# Fitting an antibody to a GIY-YIG domain protein

An arginine projects from a helix of the target, a GIY-YIG domain-containing protein from the Patescibacteria group, and meets a phenylalanine and a histidine of the starting antibody Fv. All structures and binding outcomes here are computational estimates, and none has been measured.

Target sequence: MYYVYYLQMANGQIYTGSTADLKKRILDHRRGNVNTTSKYLPVRLLGYEAYDMKSDAQRREKYLKTTEGKRFFRQQYRDILNKYMRV

Starting design: VH: DVQLQESGPSLVKPSQTLSLTCSVTGDLGDVYIESWIRKFPGNRLEYMGFVSKNGTTGYNPSLKSRISITRDTSKNQYYLDLNSVTTEDTATYYCANDDQDYWGQGTLVTVSA VL: DIVLTQSPATLSVTPGNSVSLSCRASQSIFFFLHWYQQKSHESPRLLIKYVDERNSGIPSRFSGSGSGTDFTLSINSVETEDFGMYFCQQHGSMTATFGGGTKLEIK

The predicted pose of the binder on its target:
Amino acid sequence: MYYVYYLQMANGQIYTGSTADLKKRILDHRRGNVNTTSKYLPVRLLGYEAYDMKSDAQRREKYLKTTEGKRFFRQQYRDILNKYMRV
Amino acid sequence: DVQLQESGPSLVKPSQTLSLTCSVTGDLGDVYIESWIRKFPGNRLEYMGFVSKNGTTGYNPSLKSRISITRDTSKNQYYLDLNSVTTEDTATYYCANDDQDYWGQGTLVTVSA
Amino acid sequence: DIVLTQSPATLSVTPGNSVSLSCRASQSIFFFLHWYQQKSHESPRLLIKYVDERNSGIPSRFSGSGSGTDFTLSINSVETEDFGMYFCQQHGSMTATFGGGTKLEIK
């Protein structure tokens, strides 16, 4: 099983990643062991998707990094983003 | 090991600002986040908010208009200010680290006229 | 707001017996569930973090399980020092929520 996951960073930006071990990877982020997110702690898990094939997860991650993918992501997570991104 | 100790007044009048200090000693690490939690009479716990070493804060929505959590990293001190208190803010106040495996001993603050 | 409901409110047990404490979340909190013990006149003590990870120095008779919305703290062979309040906490958002607690008392 392979996962695509989404973290809200303290600067308000969304980090998208993929992993075979979701719990371990999320804890690495929260403990400051991931360079990209360690400067913007705390991080919050917004959600994730599970795929049986790694290639499908990689294709999903690539799509979500496009302008169109980011737009659909914001629609999908609208209520969580509205609740926690109002500064 | 990390040690935390709360300090501040034990009695505050309604409408005043409650101000507490958390003094932290020990090895904090690079990603220290300090939290404030309170326990009401009747054993209910409420998470109040946090401040990171970068100065980033997050507050309980029920307190957001009244709460400020700040820090002085040179003194390893963290501060809670809660404005416009009422008798309903009477509680034992704790500071703790983010994982909450280190807690201060707590300080009882009574709000009364 | 995420509501954590703990049951039972009070649990009476004879030392040596085993118990299970329930925590249910109003929505999925993934694996961001912690368990605390608080004895009278003491600060809370972190027992279990992230559902099933025992904190340093916590006896092996304490264990946690569950996922999503339904979580359990198990205490095998309760000792007299284990009596007190037990709280669950979600710690997945930038602010946390505590359950109302379960009182573990001697039967």

Numbering runs sequentially along each chain, and antibody residues are marked heavy or light. The arginine is target R30. The light chain covers its helix and nearby target L45 and Y48, while the heavy chain meets the loop carrying target L41 and P42.

## Light CDR3 and the target strand

The first variant is light G92Q. The original glycine only grazes target R30, R44 and L45.

The replacement is predicted to improve binding and is carried forward. Glutamine hydrogen-bonds to the backbone of target L45, probably anchoring the loop in a way that glycine, with no side chain, cannot. Light Q27 also gains a hydrogen bond to target Y84 and light M94 reaches target P42, while heavy T56 leaves target A10.

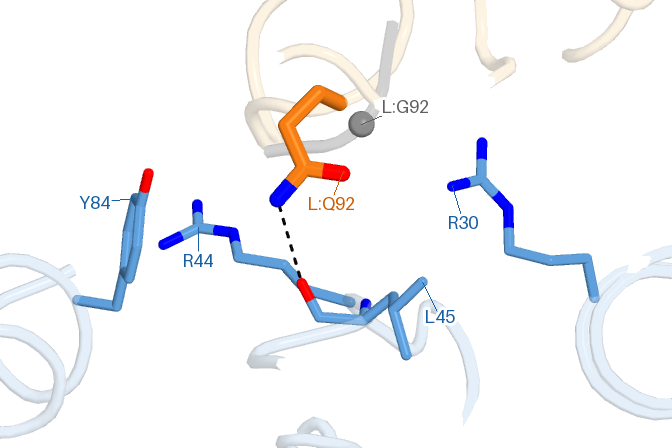
Light G92Q is shown with the old residue in gray, the new in orange, and target R30, R44, L45 and Y84 in blue. Dashes in these pictures mark polar contacts in a single prediction; a bond that most other predictions lack is treated as absent in the text.

## The light-chain aromatics and their surroundings

Next comes heavy S52Y + light F31I. The serine brushes target L41, and the phenylalanine lies against target K23, I26 and L27.

This variant ranks worse than the best design so far. Tyrosine packs against target L41 and P42, but isoleucine misses target I26, heavy F50 leaves target P42, and light Q27 loses its bond to target Y84. These losses may outweigh the added packing.

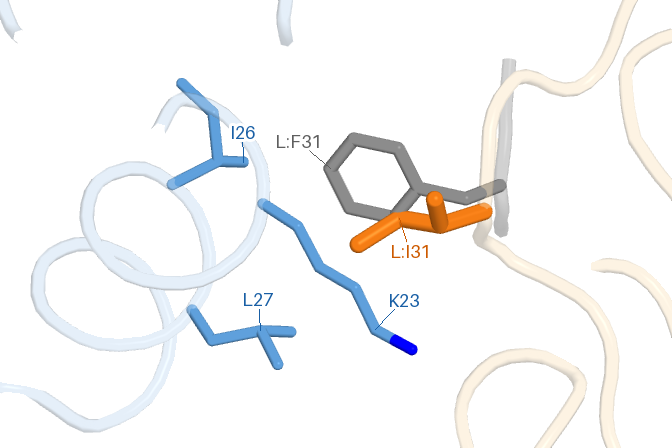
Light F31I is shown beside target K23, I26 and L27.

Light F30H changes a ring that rests on target L45 and Y48.

It is predicted to impair binding. Histidine keeps target L45 but loses Y48, and contacts gained elsewhere apparently do not compensate. A smaller, more polar ring probably covers this hydrophobic patch less well.

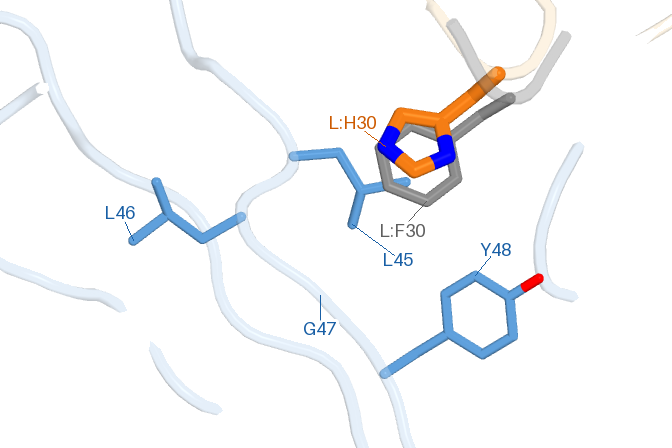
Light F30H appears with target L45 through Y48.

Light F30R + light E53W replaces the same ring along with a glutamate that forms a salt bridge to target R31.

The result is expected to be a much weaker binder. It cannot be placed reliably on the target, so its contacts are unknown. Putting charge on a hydrophobic patch and removing a salt bridge could both contribute.

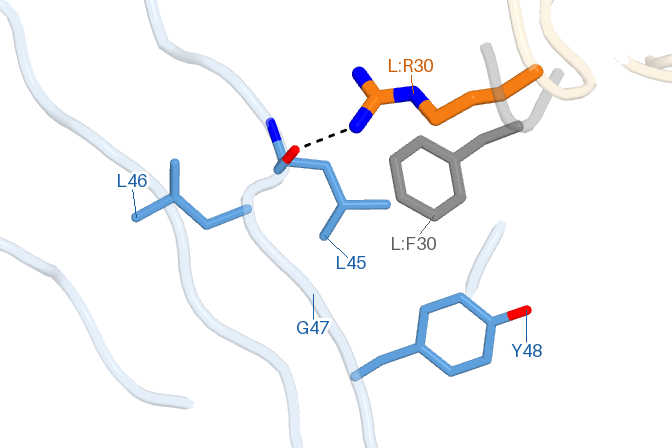
Light F30R is drawn with target L45 through Y48.

In light Q27N + light F31Y, the outgoing glutamine hydrogen-bonds to target K83 and Y84, and the phenylalanine covers target K23, I26 and L27.

The pair is predicted to diminish binding. Asparagine retains only target K83, plausibly because it is shorter. Tyrosine retains only target K23, perhaps because its hydroxyl fits poorly beside the helix's nonpolar residues.

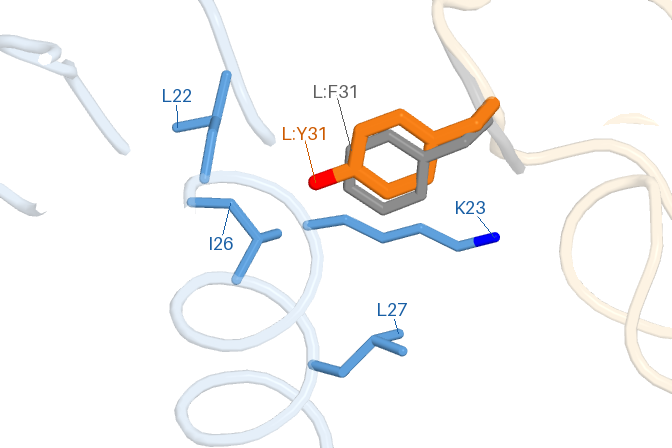
Light F31Y is shown with target L22, K23, I26 and L27.

Light Y50W + light H91E alters two residues whose backbones hydrogen-bond to target K23 and R30, respectively. The tyrosine also touches target L27.

This combination ranks worse. Both backbone bonds survive, but the antibody shifts: light F31 loses target I26, heavy F50 loses target P42, and the salt bridge to target K23 passes from light D52 to light E53. The larger ring or the new charge may unsettle the wider fit.

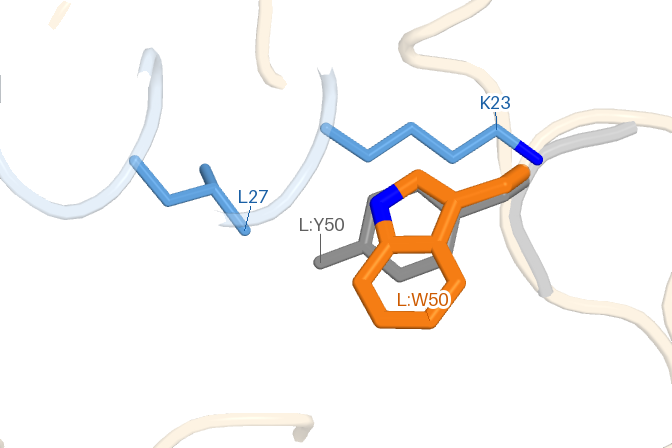
Light Y50W appears near target K23 and L27, with the old binder laid onto the new pose.

Heavy I33M + light F31D replaces an isoleucine resting on target P42 and the ring covering target K23, I26 and L27.

The change is predicted to be very harmful, and no dependable binding arrangement emerges. Aspartate would probably be costly to bury against the helix, though the methionine may share responsibility.

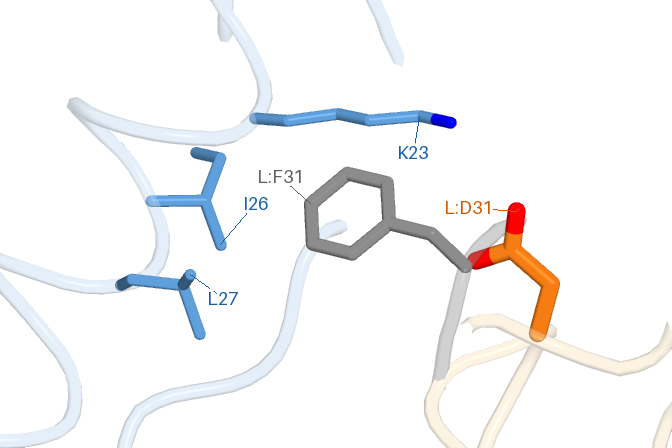
Light F31D is drawn with target K23, I26 and L27.

Heavy V31I + light F30L exchanges hydrophobic residues for others of their kind. In the starting design, the valine touches target L41 and the phenylalanine touches target L45 and Y48.

The variant ranks far worse, with its placement uncertain. Hydrophobicity alone may be insufficient at light position 30, although the two replacements cannot be judged separately.

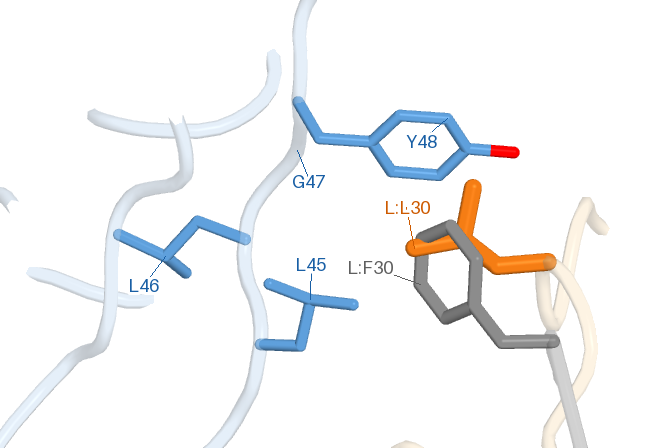
Light F30L is shown with target L45 through Y48.

Light F30W + light F32W enlarges two rings, the first lying on target L45 and Y48 and the second on target I26, R30 and L45.

Together they are predicted to impair binding. Both tryptophans keep those partners and the heavy chain gains contacts, but light H91 loses its backbone bond to target R30. Crowding around the arginine is possible, though the contacts give no clear explanation.

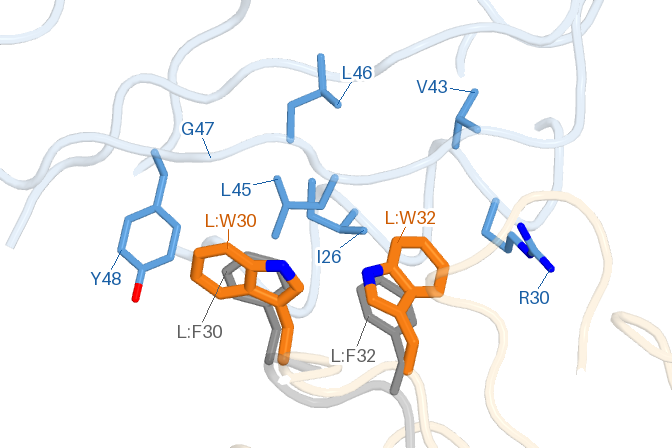
Light F30W + light F32W appears with target residues including I26, R30, L45 and Y48.

Light F31H + light S93T changes the ring on target K23, I26 and L27, plus a serine that skims target R44.

A much weaker binder is expected, and the model settles on no trustworthy arrangement. Histidine may be too polar for the helix face, or branched threonine may disturb its own loop.

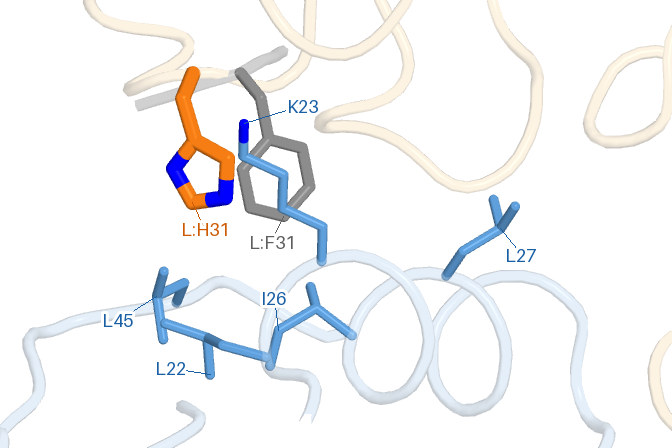
Light F31H is drawn with target L22, K23, I26, L27 and L45.

Light F30G + light F31L replaces the neighboring rings that cover the target's L45 patch and K23 helix.

This pair is predicted to diminish binding sharply. No reliable contacts can be read, but removing both rings probably sacrifices much of the packing surface, and glycine may loosen the loop.

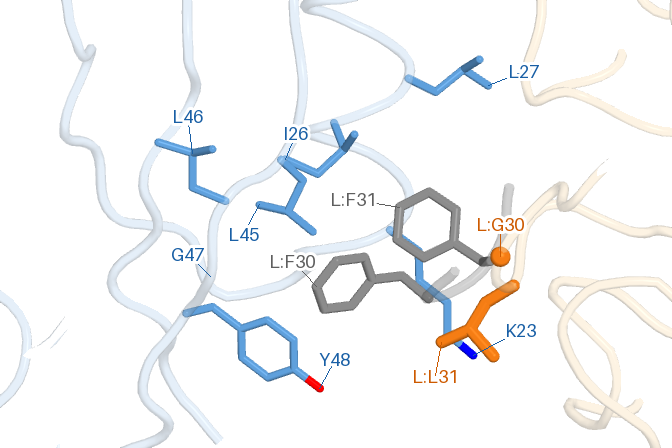
Light F30G + light F31L is shown with target residues including K23, I26, L27, L45 and Y48.

Heavy I33R + light Y50K introduces positive charges where isoleucine meets target P42 and tyrosine meets target K23 and L27.

The variant ranks worse. The antibody shifts, arginine finds no steady partner, and heavy F50 leaves target P42. Lysine keeps the backbone bond to target K23 but gives up target L27. Charged side chains seem poor substitutes on these nonpolar surfaces.

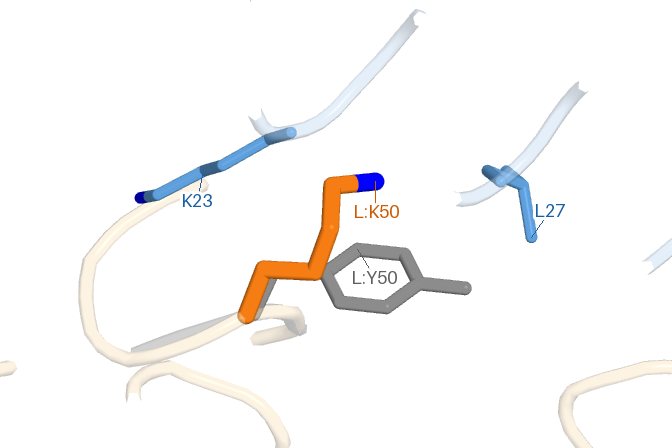
Light Y50K appears near target K23 and L27, with the old binder superimposed on the new pose.

## Around the target's L41 loop and helix end

In heavy S52N + heavy Q100D, the serine has only glancing contact with target L41, and the glutamine has no lasting target partner.

The pair is predicted to boost binding, and both replacements join light G92Q. Asparagine hydrogen-bonds to the backbone of target L41. Heavy Y32 gains packing against target G32 and S38, as does heavy I33 against target L41. The new bond is a plausible cause, but the aspartate, despite making no steady contact, could act indirectly.

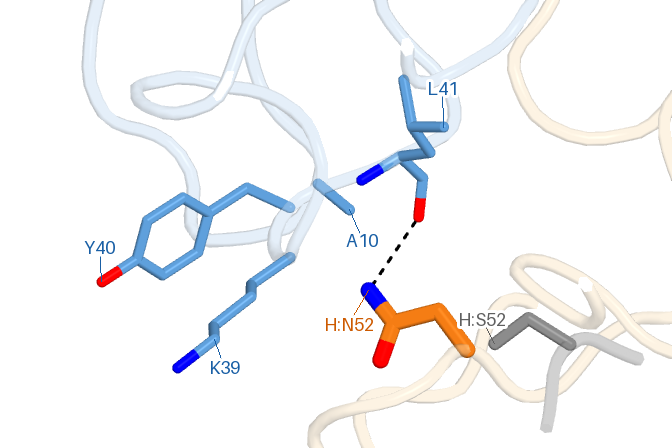
Heavy S52N is shown with target A10, K39, Y40 and L41.

Heavy Y32K + light M94F follows. The tyrosine now lies against target G32, S38 and L41, and the methionine against target Q8, P42 and R44.

This variant ranks better and becomes the best design so far. Phenylalanine keeps the methionine's partners and adds target M9, A10 and V43, while lysine lies along target R31, G32 and L41. Heavy N54 loses packing with target K39, and light Q92 loses a backbone bond to target R44. The broad ring may fill its site more fully, though either replacement could supply the gain.

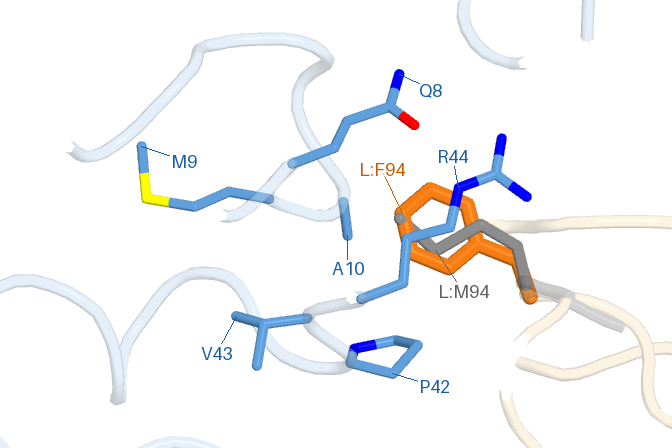
Light M94F is drawn with target Q8 through A10 and P42 through R44.

Heavy V31D + heavy N54K replaces a valine that by now has no stable target contact and an asparagine bonded to the backbone of target K39.

The combination is predicted to be harmful. Aspartate finds no steady partner, lysine merely brushes target N35, and heavy K32 loses its packing. Losing the backbone bond may help loosen this edge of the interface.

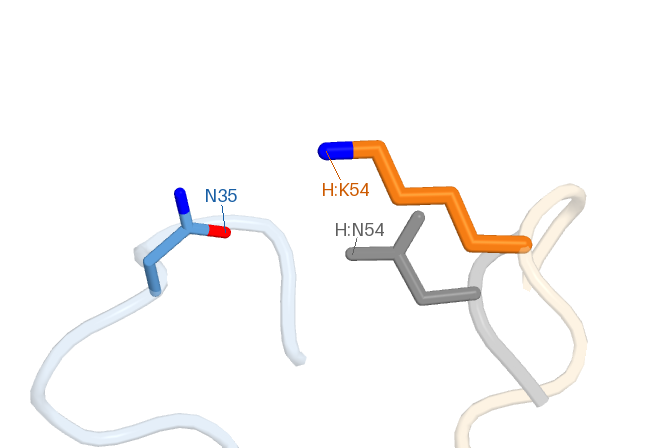
Heavy N54K appears near target N35, with the old binder laid onto the new pose.

Heavy N52D + light Y50D changes the asparagine bonded to the backbone of target L41 and the tyrosine that contacts target K23, L27 and R30.

This variant is expected to be a weaker binder. Light D50 keeps target K23 and L27 and gains a salt bridge to target R31, but no longer packs against target R30, which also loses its salt bridge with heavy D99. Heavy D52 loses the bond to target L41, probably because aspartate cannot donate a hydrogen bond to a backbone carbonyl.

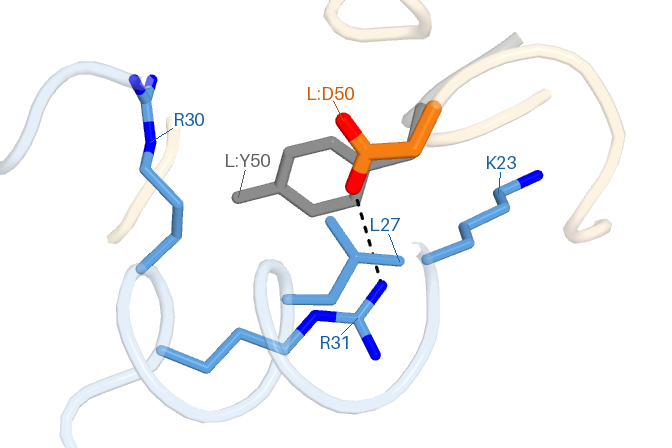
Light Y50D is shown with target K23, L27, R30 and R31.

## The whole interface

The best design overall carries heavy Y32K + S52N + Q100D and light G92Q + M94F. It ranks far better than the start, and its interface is predicted with moderate confidence.

Final design: VH: DVQLQESGPSLVKPSQTLSLTCSVTGDLGDVKIESWIRKFPGNRLEYMGFVNKNGTTGYNPSLKSRISITRDTSKNQYYLDLNSVTTEDTATYYCANDDDDYWGQGTLVTVSA VL: DIVLTQSPATLSVTPGNSVSLSCRASQSIFFFLHWYQQKSHESPRLLIKYVDERNSGIPSRFSGSGSGTDFTLSINSVETEDFGMYFCQQHQSFTATFGGGTKLEIK

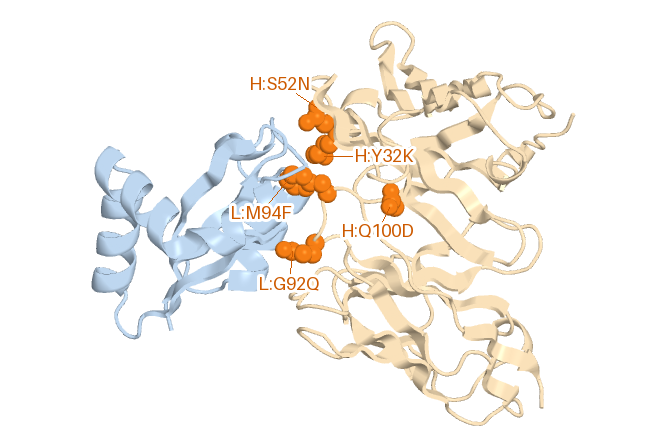
The final complex shows the target in pale blue, the binder in pale orange, and side chains that differ from the start as orange spheres.

The predictions favor phenylalanines at light 30, 31 and 32, covering target I26, L27, L45 and Y48, with light Y50 alongside. They favor hydrophobic cover around target P42 from heavy I33, heavy F50 and light F94. Amide side chains suit the exposed target backbone: light Q92 at target L45, heavy N52 at target L41 and heavy N54 at target K39. Light D52, light E53 and heavy D99 supply negative partners for target K23, R31 and R30, respectively, and light H91 also hydrogen-bonds to target R30.

The predictions disfavor shrinking, enlarging or adding polarity to the light-chain aromatic cluster, placing charge on nonpolar patches, and trading backbone-bonding amides for charged groups. Most of this evidence comes from paired replacements, so the clearest single-position preferences are glutamine over glycine at light 92 and phenylalanine over histidine at light 30.